# Fitting a nanobody to the aromatic surface of a putative transcription coactivator

How can a binder cover oily side chains without stranding the polar groups between them? That is the problem at this site on a putative transcription coactivator from Bilateria, where aromatic rings lie close to a glutamate and to exposed backbone. Burying nonpolar surface is generally favorable, but a polar group shut away from water needs a new partner.

The target sequence, which may be one domain of the protein, is: MSFNVGDRVFAKVRGYPPWPARVEDCIGDKSKPKAQKYSVLFYGTYETATLGPKDLFAYKDFKDKYGQQQKRKFFNEGLWEIENNPTVTPPGLGGLAAKLQ

The starting nanobody is: QVQLVEYGGGSVQAGGYLRLSCVASGSNVGKGDMGWYRQAPGKERELVASITGDGSTNYADSVKGRFTISRDNAKNTVYLQMNSLKPEDTAVYYCAAKSYLFGIWRYWGQGTQVTVSS

Folding the sequences together gives this model.
């Protein structure tokens, strides 16, 4: 299975349910799809990780299986974002609370 | 992309005070567990203070009663008030944030130098 930048996925991290995420970058030799790695942004938390294709599941194909609400902090916010605001830009440099009082 | 940026480092005389701040951006990790570590030359990095998302604090024995960690979740900022500074507090101070998804101190600032002269 291969993915493109911008693809919506569920991403599997050890100890957590598959998490709503967006592919941010594709890393490695594209002629070797099994060796591809993907940088993903986790909706809700806005953390990132590099994962292999075996840990990624296409959103549209797995929405019914993995898209159930959970008690984990930010998971349900992430589910809303992957459906309703999938291009969200994380709170960041232009909106930093570092503006001095 | 997660960024942690420290402010407030500098040089002071023994007995003085400094207040460090750390602003988190690019992620919601600044609303979770945050901490301050320090590293003096030739020594291992050590925990100075930590604060959980709900406000519980922990301190190294060497700073208890002198340092206070606090947070402002609306600003994604954690603070370290350092009073009664001693020359042995001289170190680079690093802000750290715990990952929600990996359960470790995964995110680190570049550090700010604190120098306490006798």
């Amino acid at each position: 299975m291969s993915f493109n930048v911008g693809d919506r996925v569920f991403a599997k991290v050890r100890g957590y349910p598959p998490w709503p995420a967006r592919v941010e970058d594709c890393i490695g030799d594209k002629s070797k799809p099994k060796a591809q790695k993907y940088s993903v942004l986790f909706y809700g938390t806005y953390e990132t990780a590099t994962l292999g294709p075996k840990d990624l599941f296409a959103y549209k194909d797995f929405k019914d299986k993995y898209g159930q609400q959970q008690k984990r902090k930010f998971f349900n916010e992430g589910l809303w974002e992957i459906e309703n605001n999938p291009t969200v830009t994380p709170p960041g440099l232009g909106g930093l609370a570092a503006k001095l009082q | 992309q997660v960024q942690l940026v420290e402010y407030g480092g500098g040089s002071v005389q023994a007995g003085g005070y400094l207040r460090l701040s750390c602003v988190a951006s690019g992620s919601n990790v600044g609303k979770g567990d945050m901490g301050w570590y320090r590293q003096a030359p030739g020594k291992e990095r050590e925990l100075v203070a930590s604060i959980t998302g709900d406000g519980s604090t922990n301190y190294a024995d060497s700073v208890k009663g002198r340092f206070t960690i606090s947070r402002d979740n609306a600003k994604n900022t954690v603070y370290l008030q350092m009073n009664s500074l001693k020359p042995e507090d001289t170190a680079v101070y690093y802000c750290a944030a715990k990952s929600y998804l990996f359960g470790i101190w995964r995110y680190w600032g570049q550090g700010t130098q604190v120098t306490v002269s006798s």

Residues are numbered sequentially along each chain, not by an antibody scheme. Every structure and binding outcome here comes from computation, and none from measurement.

At the outset, the binder's CDR1 loop lies along target Gly44 to Glu47. From CDR3, binder Tyr100 rests against target Thr45, Lys73 and Phe74, while Leu101 and Phe102 reach the area around target Val13, Trp19 and Phe42. Binder Ser99 and Tyr107 hydrogen-bond to target Glu47. Each candidate makes replacements in the incumbent, the best design so far, and is compared with it.

## 1. What does L101I do in CDR3?

With L101I, predicted affinity is higher, and the candidate becomes the incumbent. Both side chains touch target Trp19, Phe42 and Glu47, but isoleucine reaches Val13 where leucine met Tyr16. The binder moves somewhat, and its Tyr100 loses a backbone hydrogen bond to target Tyr16. Isoleucine is the same size as leucine but branches nearer the backbone, so the gain probably comes from shape.

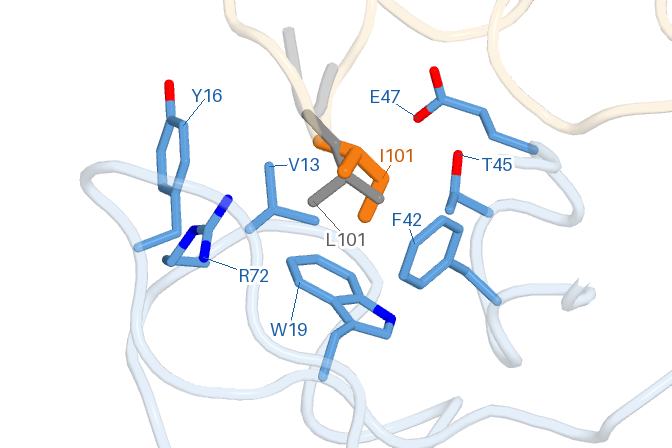
L101I beside target Val13, Tyr16, Trp19 and Phe42, with the old side chain gray, the new one orange and target residues blue. Here and below, any dashes link polar atoms that lie close in one sampled model; the text goes by what most predictions agree on, which may be fewer bonds.

## 2. How does N28P affect CDR1?

N28P makes the modelled interaction much stronger and is kept. Binder Asn28 hydrogen-bonds to the backbone of target Gly44 and Thr45. Proline gives up those bonds and keeps the contact with target Thr45 and Phe74. Binder Ser27 also leaves target Tyr46, and binder Lys31 loses a backbone bond to target Lys73. These losses do not explain a gain, but proline's ring may stiffen the loop and offer a better nonpolar face.

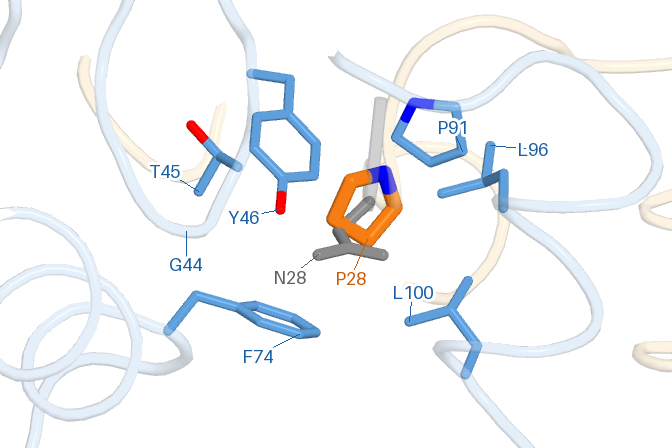
N28P near target Gly44, Thr45 and Phe74.

## 3. What happens with P28S?

P28S is expected to be a much weaker binder, so proline stays. Serine restores the hydrogen bonds to target Gly44 and Thr45 and still touches Phe74. In CDR3, however, backbone bonds disappear between binder Tyr100 and target Arg72, and between binder Phe102 and target Tyr16. Both polar residues at position 28 trail proline, suggesting that its shape or rigidity is worth more than their hydrogen bonds.

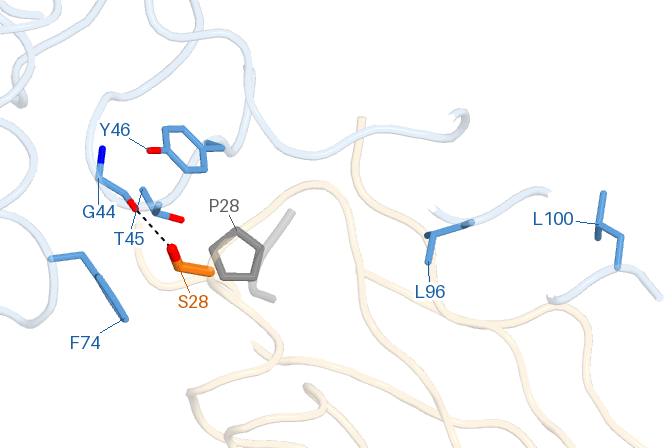
P28S with target Gly44, Thr45 and Phe74.

## 4. What follows from G103N?

G103N leaves predicted affinity about the same, and the incumbent stands. In this CDR3 position, glycine and asparagine alike only graze target Tyr16. Neighboring binder Phe102 loses its backbone bond to that tyrosine, apparently at little cost.

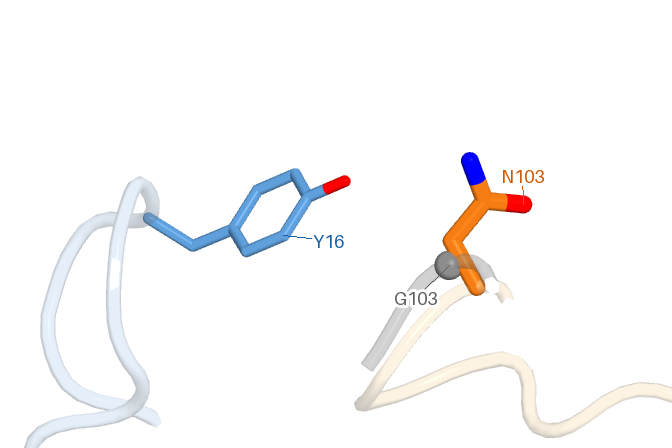
G103N next to target Tyr16.

## 5. How does R106W fare?

The modelled interaction gets much weaker with R106W, which is dropped. Binder Arg106, in CDR3, hydrogen-bonds to the backbone of target Thr48, whereas tryptophan makes only glancing contact there. The binder shifts, and its Tyr100 loses the backbone bond to target Arg72. A broad, rigid ring may disturb how the loop sits, which could matter more than the arginine's bond itself.

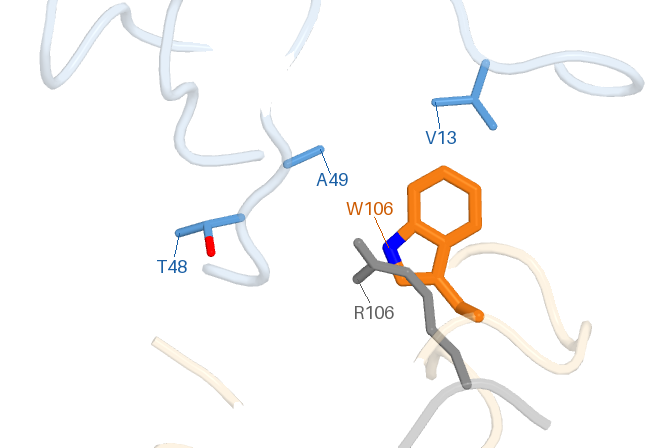
R106W near target Thr48 and Ala49.

## 6. What is the effect of S27K?

Predicted affinity is far lower with S27K, and serine is retained. Binder Ser27 hydrogen-bonds to the backbone of target Thr45. The lysine candidate has no reliable modelled placement, so its contacts are unknown. A long, charged chain is plausibly a poor substitute for a short hydroxyl so close to the target's backbone.

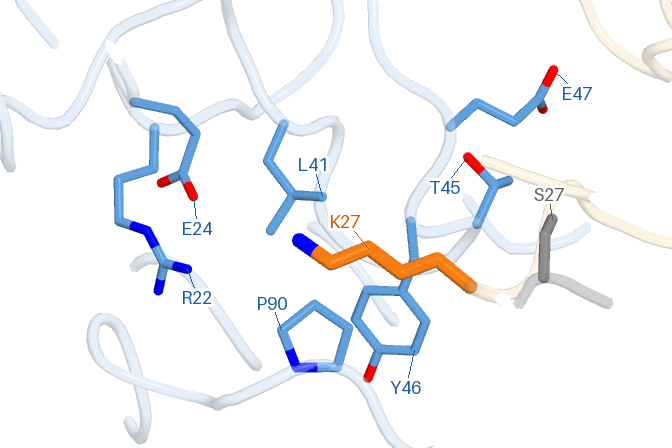
S27K laid onto the earlier design's pose, near target Thr45, Tyr46 and Glu47.

## 7. What does F102H change?

The F102H candidate is expected to be a much weaker binder and is set aside. Binder Phe102 lies against target Val13 and Ala49, but histidine keeps only Val13. As the binder repositions, the backbone bond to target Tyr16 passes from residue 102 to Gly103, and binder Tyr100 loses its bond to target Arg72. The smaller, more polar ring probably covers this nonpolar patch less well.

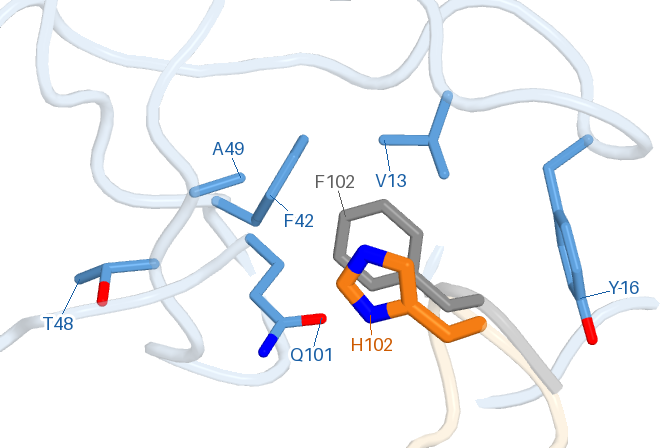
F102H among target Val13, Tyr16 and Ala49.

## 8. Where does Y100E lead?

Y100E gives a far weaker modelled interaction, leaving the incumbent in place. Binder Tyr100 nestles against target Thr45, Lys73 and Phe74, while its backbone bonds to Glu47 and Arg72. The glutamate candidate cannot be positioned with confidence. Despite the basic residues nearby, losing the ring and bringing negative charge toward target Glu47 are both likely costs.

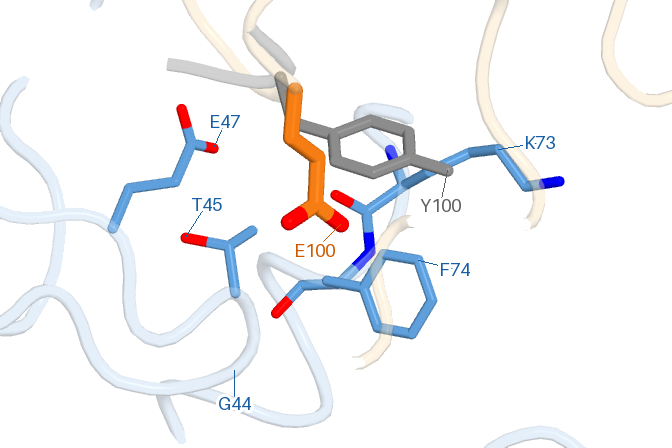
Y100E laid onto the earlier design's pose, with target Thr45, Glu47, Lys73 and Phe74.

## 9. What do K31L and I101L do together?

Together, K31L and I101L lower predicted affinity sharply, and neither is kept. Binder Lys31, in CDR1, has no consistent target contact, while Ile101 sits against target Val13, Trp19, Phe42 and Glu47. No dependable arrangement emerges for the candidate. Undoing the first replacement probably contributes, but the two effects cannot be separated here.

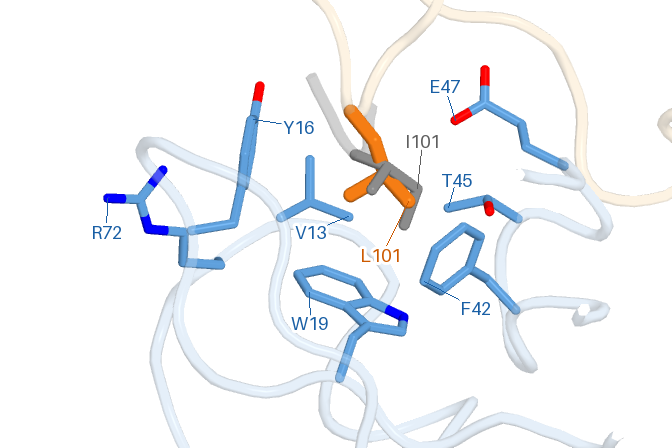
I101L with target Val13, Trp19, Phe42 and Glu47.

## 10. How do K31T and I104D combine?

The candidate with K31T and I104D is expected to be a stronger binder and takes over as the incumbent. Binder Thr31 touches Leu100 in a target helix, a contact that lysine lacks. Position 104, in CDR3, has no lasting contact as isoleucine or aspartate. Binder Phe102 gains contact with target Phe42, while binder Arg106 loses its bond to target Thr48, so that bond appears dispensable. The helix contact may help, as may making an unengaged side chain polar, but neither replacement is tested alone.

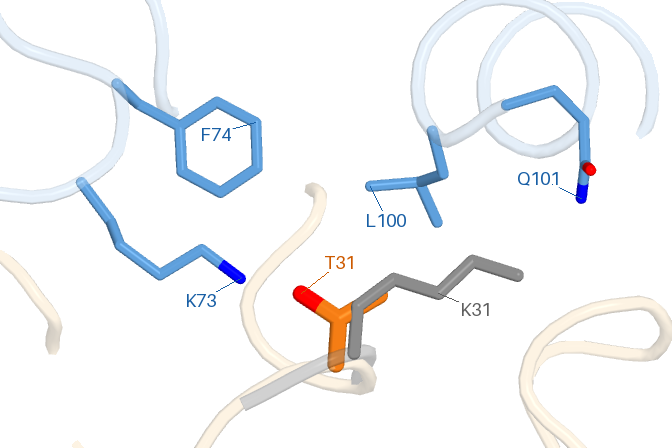
K31T near target Lys73, Phe74 and Leu100.

## 11. What comes of I101L with F102R?

Predicted affinity is much lower for I101L with F102R, so the incumbent remains. Leucine meets target Tyr16, Trp19 and Phe42 but loses Val13 and Glu47, including the backbone bond. Arginine only skims the area around target Val13 and Ala49, where phenylalanine fits closely. Binder Asn76 gains contact with target Leu96, and binder Tyr100 a backbone bond to target Tyr16. These gains seem too small to offset loosening both nonpolar side chains.

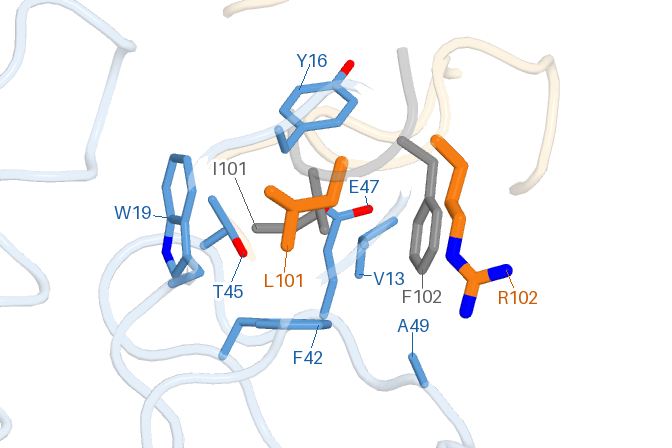
I101L and F102R among target Val13, Tyr16, Trp19, Phe42 and Ala49.

## 12. How does I101T compare?

The modelled interaction gets weaker with I101T, and isoleucine stays. The binder adopts a different orientation, with threonine touching target Trp19 and Thr45 and adding hydrogen bonds to Thr45 and Glu47. Contact with target Val13 and Phe42 is lost. Threonine branches as isoleucine does, so branching alone seems insufficient without the nonpolar bulk.

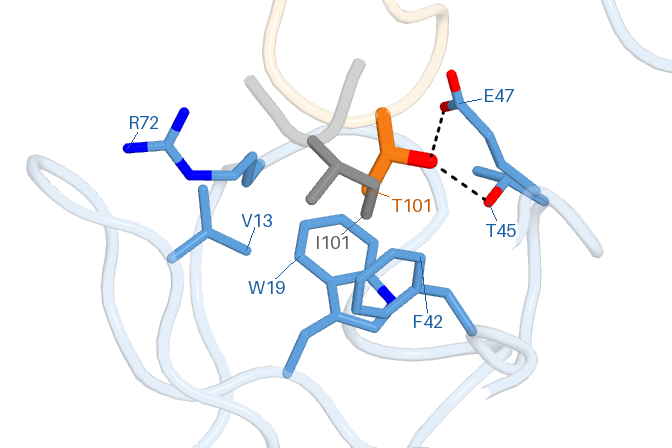
I101T with target Val13, Trp19, Phe42, Thr45 and Glu47.

## 13. What happens with P28I and T31L?

P28I with T31L is expected to be a far weaker binder and is discarded. In the incumbent, binder Pro28 touches target Thr45, Phe74, Leu96 and Leu100. Isoleucine meets Glu47 instead, and binder Leu31 lacks threonine's contact with Leu100. The binder slides: its Val29 moves from target Glu47 to Thr45, its Ser27 loses the bond to Thr45, and its Gln1 bonds to target Thr48. Nonpolar character alone apparently does not hold CDR1 in place, though either replacement could be responsible.

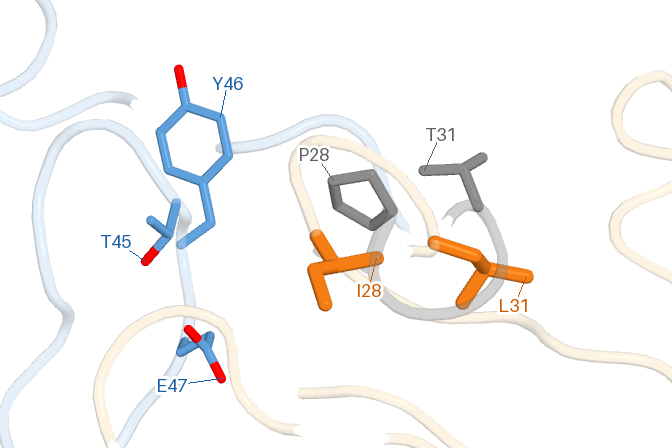
P28I and T31L near target Thr45, Tyr46 and Glu47, with the old binder laid onto the new pose.

## 14. What is the result of S27G plus Y100G?

S27G plus Y100G brings much lower predicted affinity, and both are rejected. They remove the binder hydroxyl that bonds to target Thr45 and the ring that covers target Lys73 and Phe74. How the candidate would dock is uncertain. Lost contacts and looser loops could both contribute, in unknown shares.

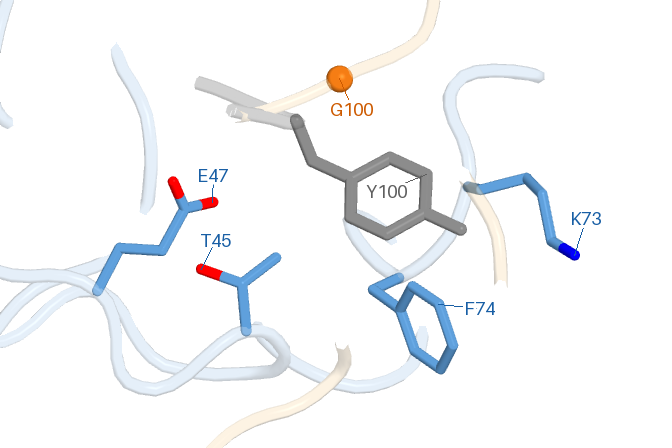
Y100G laid onto the earlier design's pose, beside target Thr45, Lys73 and Phe74.

## 15. How does F102L with Y107N turn out?

The modelled interaction is much weaker for F102L with Y107N, and the incumbent holds. Binder Phe102 covers target Val13, Phe42 and Ala49, while binder Tyr107, also in CDR3, leans against target Glu47 and hydrogen-bonds to it. No trustworthy complex is obtained for the candidate. The smaller side chains may fall short of their partners, but neither can be singled out.

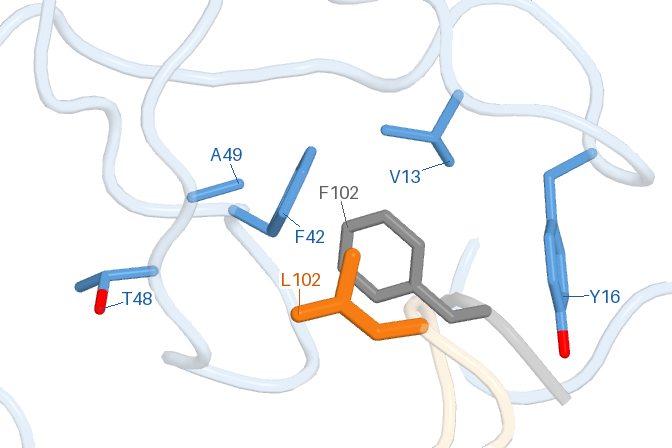
F102L near target Val13, Phe42 and Ala49.

## 16. What does F102Y bring?

Predicted affinity is essentially unchanged by F102Y, so phenylalanine is retained. Tyrosine keeps the contacts with target Val13 and Ala49, though not with Phe42. Set beside the histidine result, this suggests that a six-membered aromatic ring suits the position and that reaching Phe42 matters less.

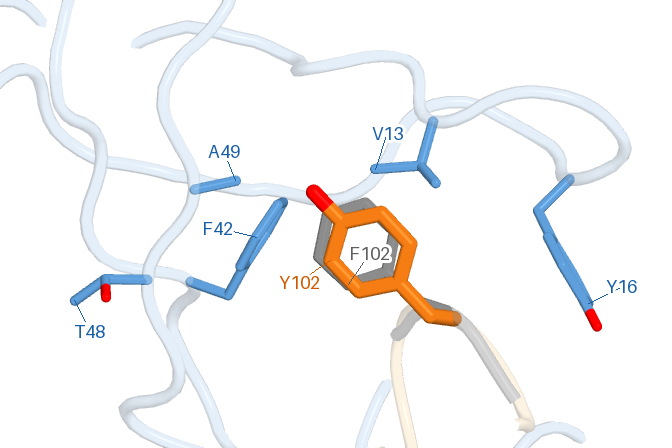
F102Y with target Val13, Phe42 and Ala49.

## 17. What do S56G and I101L do as a pair?

S56G with I101L is expected to be a weaker binder and is not adopted. Binder position 56, in CDR2, makes no sustained target contact before or after. Leucine keeps target Trp19, Phe42 and the backbone bond to Glu47, but misses Val13. That points to position 101, although the pair cannot establish it.

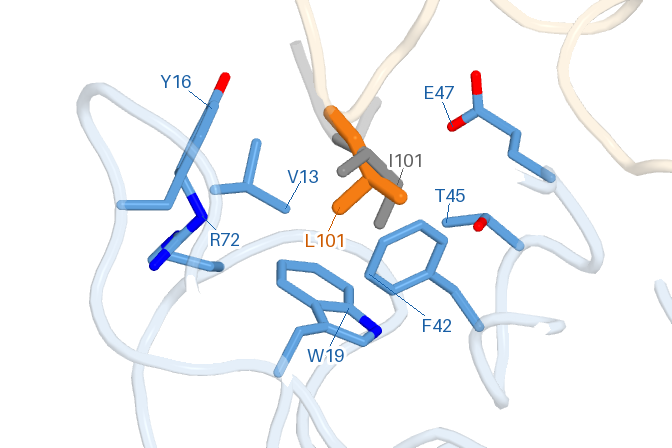
I101L beside target Val13, Trp19 and Phe42.

## 18. What effect does S99L have?

With S99L, the modelled interaction gets far weaker, and serine stays. Binder Ser99 hydrogen-bonds to target Glu47, which leucine's side chain cannot do. The candidate's position on the target is unresolved. Leucine probably crowds the glutamate while depriving it of a polar partner.

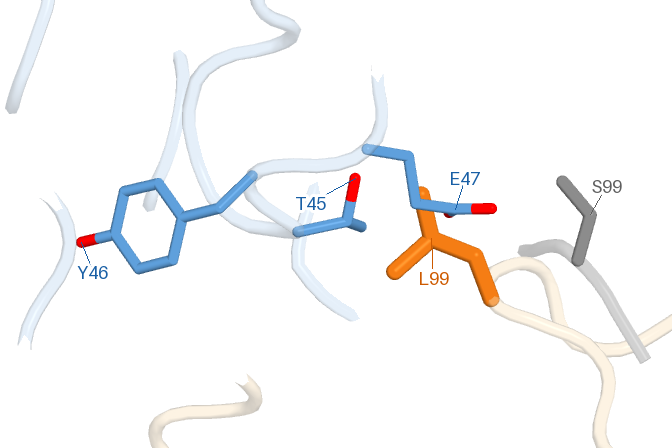
S99L laid onto the earlier design's pose, near target Thr45, Tyr46 and Glu47.

## 19. What does I101L do by itself?

Predicted affinity is lower with I101L alone, and the incumbent is unchanged. Leucine again keeps target Trp19, Phe42 and Glu47 while losing Val13, which supports a better fit for isoleucine. This replacement suffices to explain the decline in candidate 17. The larger decline in candidate 11 suggests an added cost from F102R.

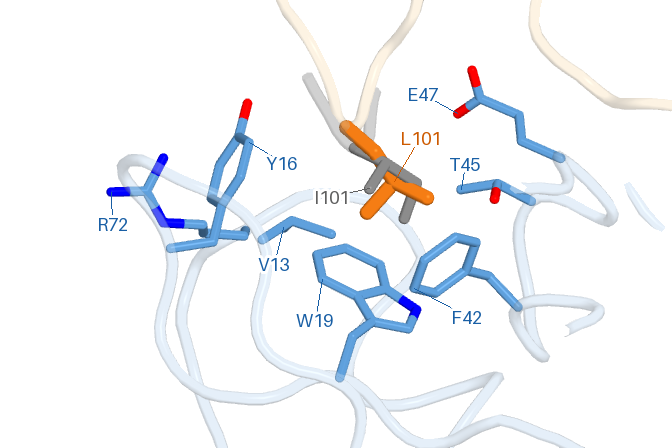
I101L among target Val13, Trp19, Phe42 and Glu47.

## What does this target want from a binder?

The best design is candidate 10, which carries N28P, K31T, L101I and I104D. Its interface is modelled with confidence, and its predicted affinity is far higher than that of the starting nanobody.

Its sequence is: QVQLVEYGGGSVQAGGYLRLSCVASGSPVGTGDMGWYRQAPGKERELVASITGDGSTNYADSVKGRFTISRDNAKNTVYLQMNSLKPEDTAVYYCAAKSYIFGDWRYWGQGTQVTVSS

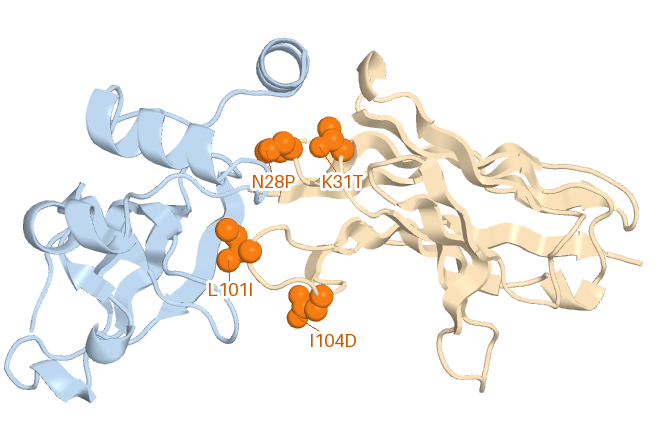
The whole final complex, with the target pale blue, the binder pale orange and side chains that differ from the start as orange spheres.

In CDR3, the predictions favor a run of well-fitted, largely nonpolar side chains: tyrosine at 100 against target Lys73 and Phe74, isoleucine at 101 against Val13, Trp19 and Phe42, and phenylalanine or tyrosine at 102 over Val13 and Ala49. They also favor keeping polar partners for target Glu47, supplied by binder Ser99, Tyr107 and the backbone of 100 and 101. Tyr107 is never changed alone, so its importance is less certain.

In CDR1, they favor serine at 27, bonded to the backbone of target Thr45, and proline at 28, against target Thr45, Phe74, Leu96 and Leu100. Threonine at 31 also reaches that helix, but is supported only together with aspartate at 104.

They disfavor lysine at 27, leucine at 99 or 101, tryptophan at 106, and the charged or more polar substitutes glutamate at 100, threonine at 101 and histidine at 102. At positions 28 and 101, the predictions favor a close nonpolar fit over extra hydrogen bonds.